# Substitutions in a minibinder against an Oscillibacter HU protein

The target is an HU family DNA-binding protein from Oscillibacter.

Target sequence: MTKKELCKRVSELTNIPQREVELISQVMFAEIQKVLVDRDTLLIPGFGKFSTKVRHGHPFVHPTTKERIMTKDVVCACFAPSSTLKKAIRS

Starting binder sequence: MSEEEEREYMRRAREEANRALENGDAEEAKRIVRRVAREGPKSRRARAELVFLAMTVLLTSHQ

Predicted structure:
């Protein structure tokens, strides 16, 4: 299912014109991105939590060149589903 | 309706829909969304919250 198909279903359920649903959704996902870029968290009750985590670098000897390097920290986007979502998926 | 009353209305609607989803009652969750669409606040903020609630219901109910 695509975002466009989801917006169509939302429009049918809410009677909000699909173009308006699409514009709202665009702003909504842009704001989620800003939260993650700022390394902030976003809790959506009944759905889940968006956050970031850091995978820390470590010492490494390159197997071919034998160079000693330090791998870099990596920031990852994370989603933790709420209990409501976990239960709904299991039913 | 004041901004505070609108916020409380939408919060209650969300709680009702979430309880329906937890019980596996996707049709009740959709009925709640339709009720809010028909009878609830119509401000720009309320419409955005309704869109989000509807997305959550549809994604959670596999419908």

All structures, and the effect of every substitution on binding, are computed rather than measured.

1. Once A54Y is made, the binder is predicted to grip the target far more loosely than the parent sequence (the best design so far, here the starting one). In binder helix 3, A54 rests against target V10. With tyrosine, no reliable binding arrangement emerges, probably because the ring needs more room than this site offers. A54 stays.

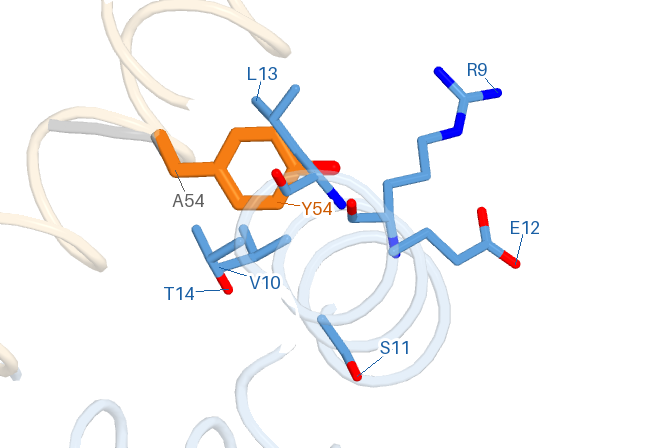
A54Y overlaid on the parent's pose near target V10, L13 and T14, with the old side chain gray, the new one orange and target residues blue. Only one of the repeated predictions is pictured each time, with dashes for its possible hydrogen bonds; only those that persist from model to model count as bonds in the text.

2. The sequence containing E22F+A54K is expected to bind far more loosely and is dropped. In the parent, E22 of helix 1 hydrogen-bonds to target T84; the candidate cannot be placed with confidence. Phenylalanine cannot make that bond, and lysine may bury a charge beside target V10, so either could be responsible.

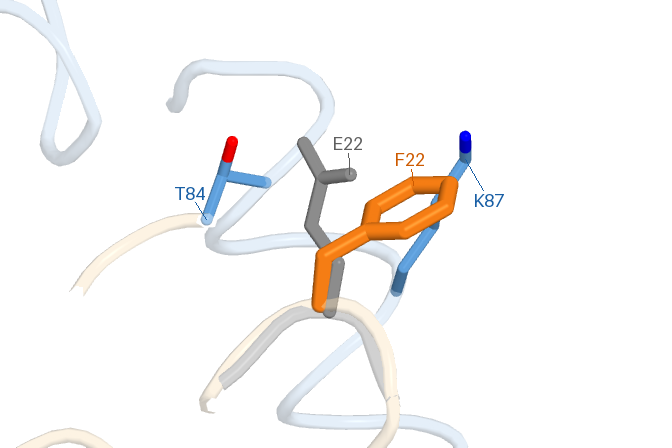
E22F overlaid on the parent's pose, beside target T84 and K87.

3. Assuming the binder acquires M55L, the modelled complex is less stable. M55, in helix 3, reaches target L6, V10, S25 and M28. Leucine keeps the hydrophobic partners but loses S25, suggesting that its shorter, branched chain fits this site less well. Methionine is retained.

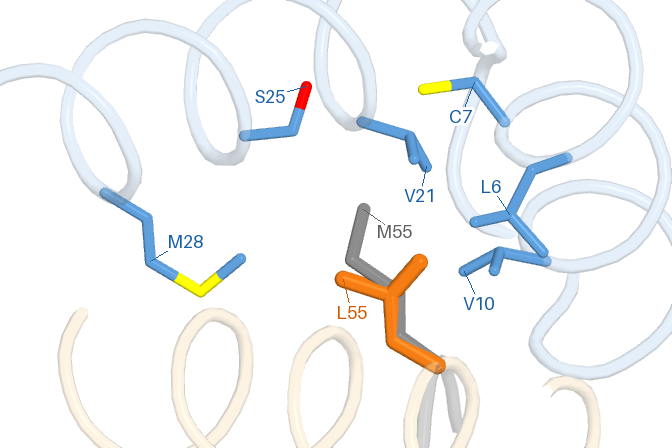
M55L among target L6, V10, S25 and M28.

4. Note on V33I+T56M: predicted binding goes up. Position 33 in helix 2 still meets target L13, and position 56 in helix 3 still meets target F47. Nearby, binder M55 gains target F29, while binder A54 loses target V10. The larger, more hydrophobic side chains may cover their partners better, though their contributions cannot be separated. Both enter the parent sequence.

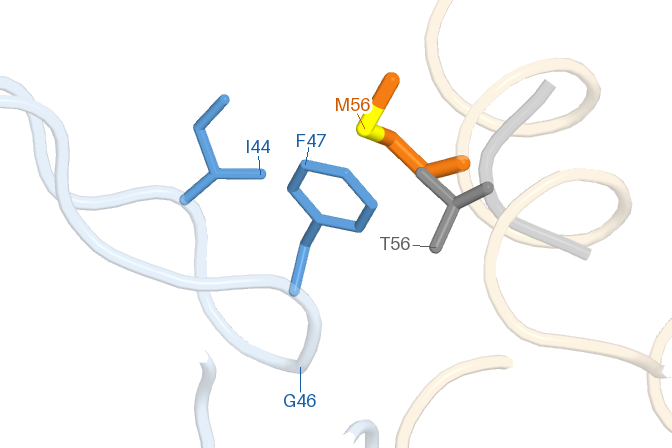
T56M beside target I44, G46 and F47.

5. The Q63V variant is predicted to engage the target about as strongly as the parent sequence. Q63, at the binder's C-terminus, only grazes target R9, and valine finds no lasting partner. This position appears to contribute little, and the substitution is not kept.

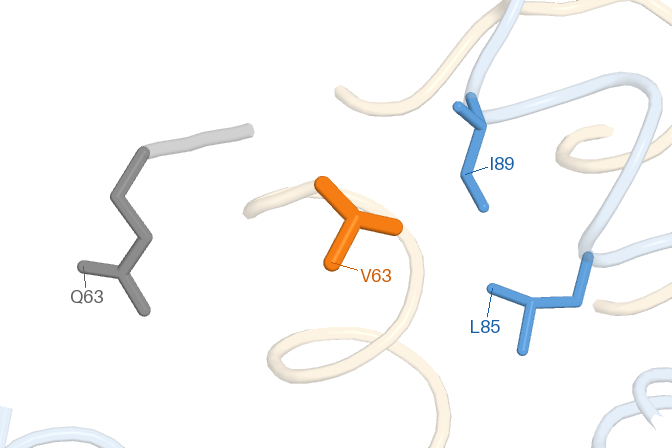
Q63V near target L85 and I89, with the parent overlaid on the candidate's pose.

6. Once E22Q+L59Y is made, the expected grip is far looser, and the pair is discarded. In the parent, E22 touches target T84, and L59 of helix 3 nestles against target L6 and F47. The candidate has no dependable pose. Tyrosine's bulk and hydroxyl may suit that hydrophobic site poorly, but E22Q could also contribute.

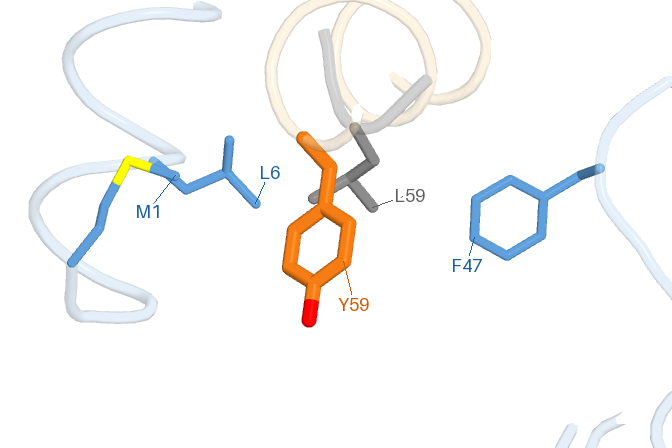
L59Y with target M1, L6 and F47.

7. The sequence containing F52I is predicted to bind more tightly and becomes the parent. In helix 3, phenylalanine touches target M28 and I44, whereas isoleucine touches only M28; binder M55 also loses target V10. These losses do not explain the gain, although a compact aliphatic side chain may let the helix settle more comfortably.

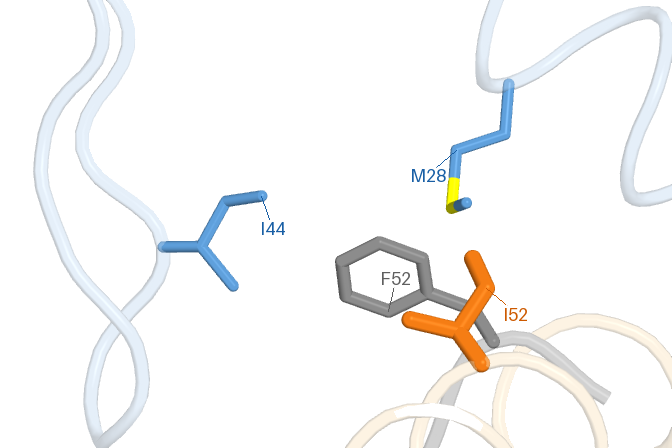
F52I beside target M28 and I44.

8. Assuming the binder acquires E22L+T60S, the computed complex is about as stable as before. L22 stays against target T84, trading the hydrogen bond there for a backbone one to target K87. In helix 3, T60 leans on target L85, which serine merely brushes. Either both changes matter little or their effects cancel. The parent sequence is unchanged.

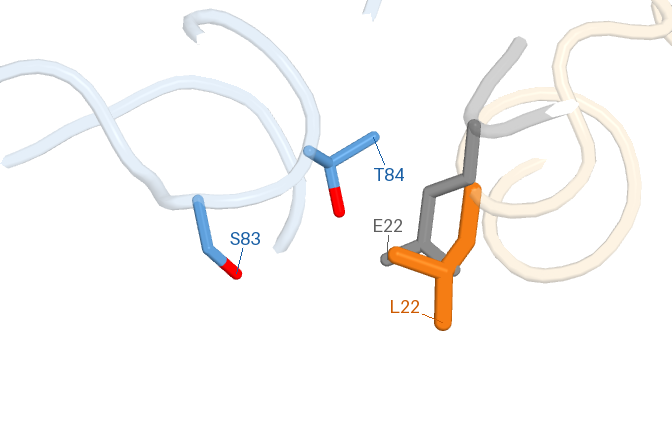
E22L next to target S83 and T84.

9. Note on M55Y: predicted binding goes down. Tyrosine keeps target L6 and M28, loses F29, and adds V10 and a hydrogen bond to S25. Elsewhere, binder L50 and T60 gain contacts, but binder E22 loses target T84 and binder I52 loses target M28. The ring may win its local contacts by shifting the rest of the interface. M55 stays.

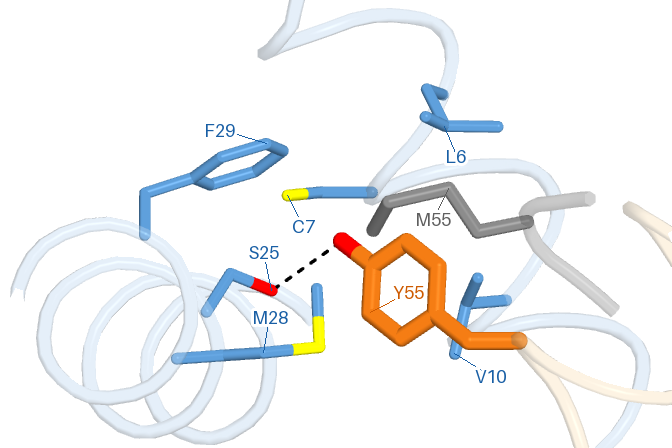
M55Y among target L6, V10, S25, M28 and F29.

10. The L21Y variant is expected to engage the target less strongly than the parent sequence and is set aside. L21, in helix 1, only skims target T84 and A88. Tyrosine lies against target G46 and T84 and hydrogen-bonds to the G46 backbone, while binder T60 gains target F47. However, binder E22 loses its hydrogen bond to T84, and accommodating the ring may cost more than the new contacts repay.

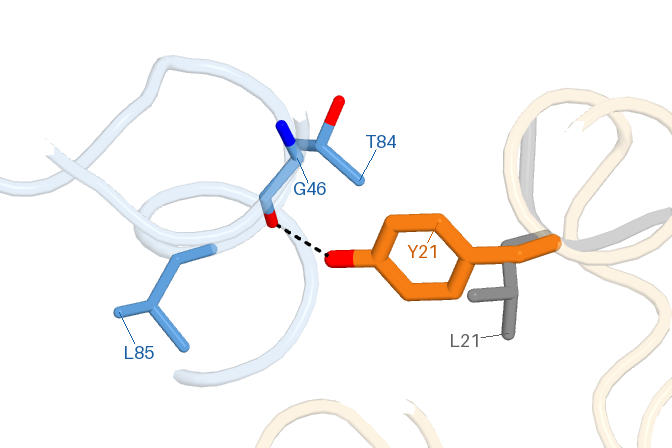
L21Y near target G46, T84 and L85, with the parent overlaid on the candidate's pose.

11. Once I33V+M56T is made, the modelled grip is looser. The restored starting residues still touch target L13 and F47, respectively. Binder M55 exchanges target L6 for V10 and S25, and binder R47 no longer rests on target I16. The larger pair from candidate 4 thus appears to help with I52 present too, and it remains in the parent.

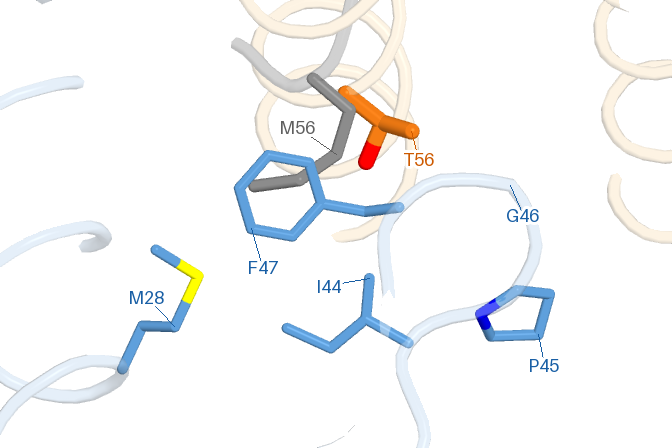
M56T near target M28, I44 and F47.

12. The sequence containing K30E is predicted to bind about as tightly as before. Both side chains lie against target L13 from helix 2, which suggests that this contact uses their hydrocarbon stems and depends little on charge. K30 is kept.

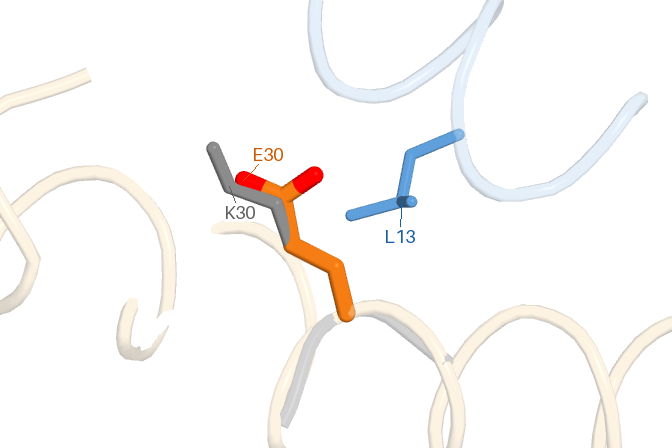
K30E beside target L13.

13. Assuming the binder acquires L50T+V51M, the complex is expected to be far less stable. In the parent's helix 3, L50 meets target T14, and V51 sits among target V10, I16, V21 and I24. The candidate's placement is uncertain. Methionine may overfill that hydrophobic pocket, or threonine may weaken both the packing and the helix. Neither is adopted.

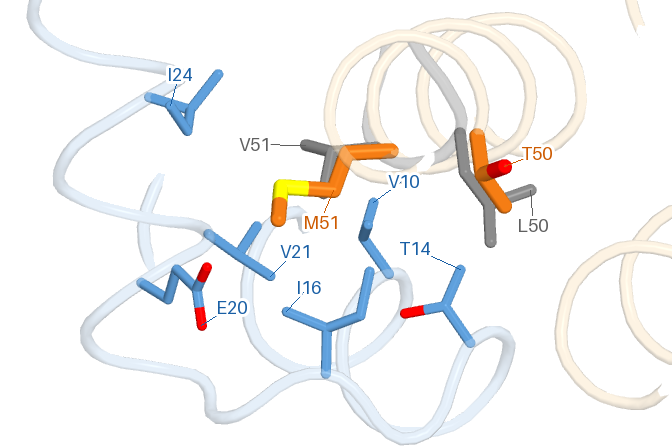
L50T+V51M with target V10, T14, I16, V21 and I24.

14. Note on M56I: computed binding goes up, and this candidate becomes the parent sequence. Position 56 switches from target F47 to I44, another strand residue. The branched, less flexible isoleucine may fit this hydrophobic surface better. Binder E22 loses all contact with target T84, so that hydrogen bond appears dispensable.

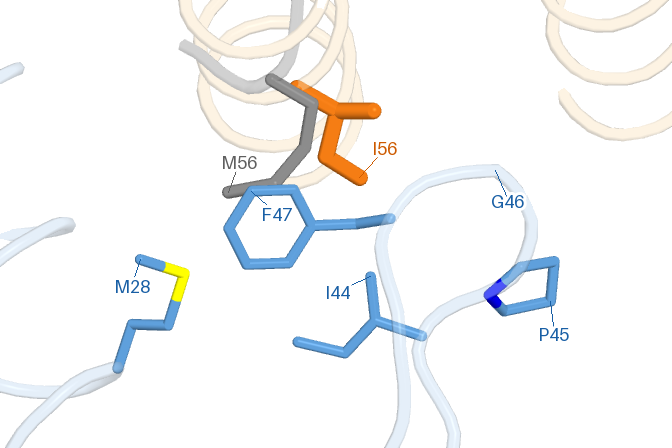
M56I beside target M28, I44 and F47.

15. The V51A+L58P variant is predicted to engage the target far less strongly and is dropped. Of the target pocket around position 51, alanine reaches only I24. L58, in helix 3, covers target R9, V10 and L13, whereas proline scarcely reaches R9 and L13. Binder M55 and L59 also lose target L6, and binder K30 loses target L13. An underfilled pocket and a proline-distorted helix are both plausible causes.

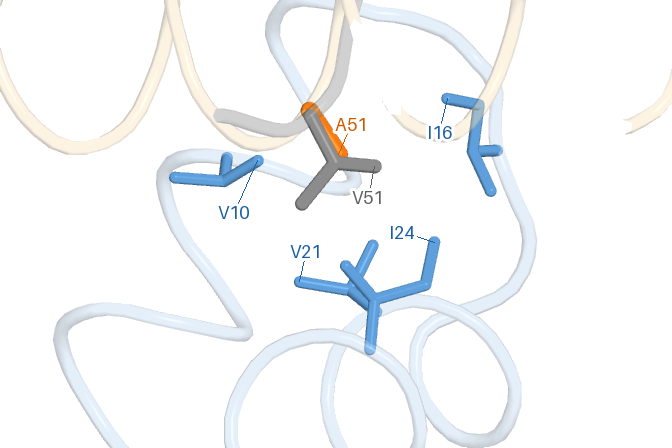
V51A among target V10, I16, V21 and I24.

16. Once R47F+I52Q is made, the predicted grip is far looser, so the parent sequence stands. At position 47 in helix 3, phenylalanine keeps the contact with target I16 but forfeits the salt bridge to target E20. Q52 still meets target M28, bringing a polar amide to a hydrophobic partner. Binder V51 loses target I16, and binder M55 loses target L6. Either substitution could account for the drop.

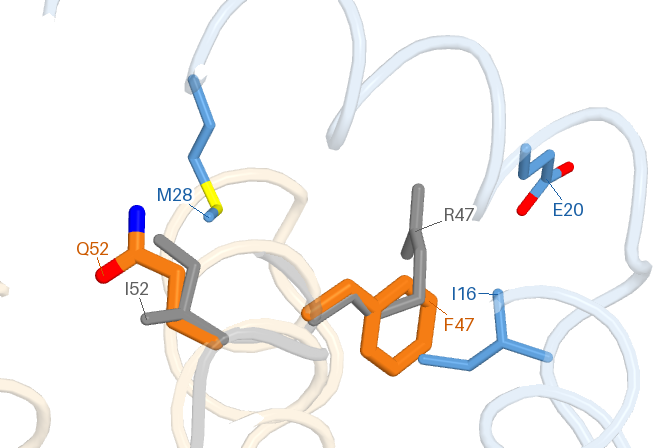
R47F+I52Q with target I16, E20 and M28.

The best design is candidate 14, which carries V33I+F52I+T56I relative to the start. It is predicted to bind far more strongly than the starting design, with a confidently modelled interface.

Final binder sequence: MSEEEEREYMRRAREEANRALENGDAEEAKRIIRRVAREGPKSRRARAELVILAMIVLLTSHQ

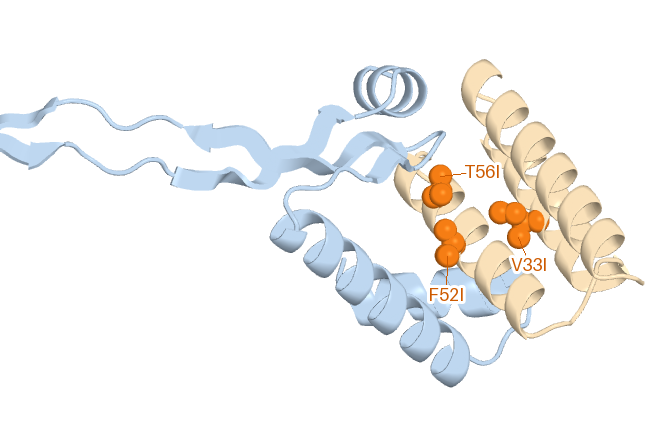
The whole final complex, with the target pale blue, the binder pale orange and the side chains that differ from the start as orange spheres.

Against this target, the predictions favor a closely fitted, aliphatic face on binder helix 3. V51 occupies the pocket formed by target V10, I16, V21 and I24, while L58 covers target R9, V10 and L13, and L59 meets target L6 and F47. Single substitutions favor isoleucine over phenylalanine at 52, against target M28, and isoleucine over methionine at 56, against target I44. At 55, facing target L6 and M28, they favor flexible methionine over leucine or tyrosine.

Around this core, binder I33 contacts target L13, binder L50 contacts target T14, and binder R47 pairs with target E20. Support for these three residues, as for V51, L58 and L59, comes only from paired substitutions. Binder positions 30 and 63, and perhaps 22 and 60, tolerate the changes seen in candidates 5, 8 and 12.

The predictions favor keeping position 54 small and avoiding tyrosine at 21 and 55, even though it adds hydrogen bonds there. More tentatively, they argue against resizing V51, putting a polar residue at 52, proline at 58 or tyrosine at 59, and giving up the R47 salt bridge.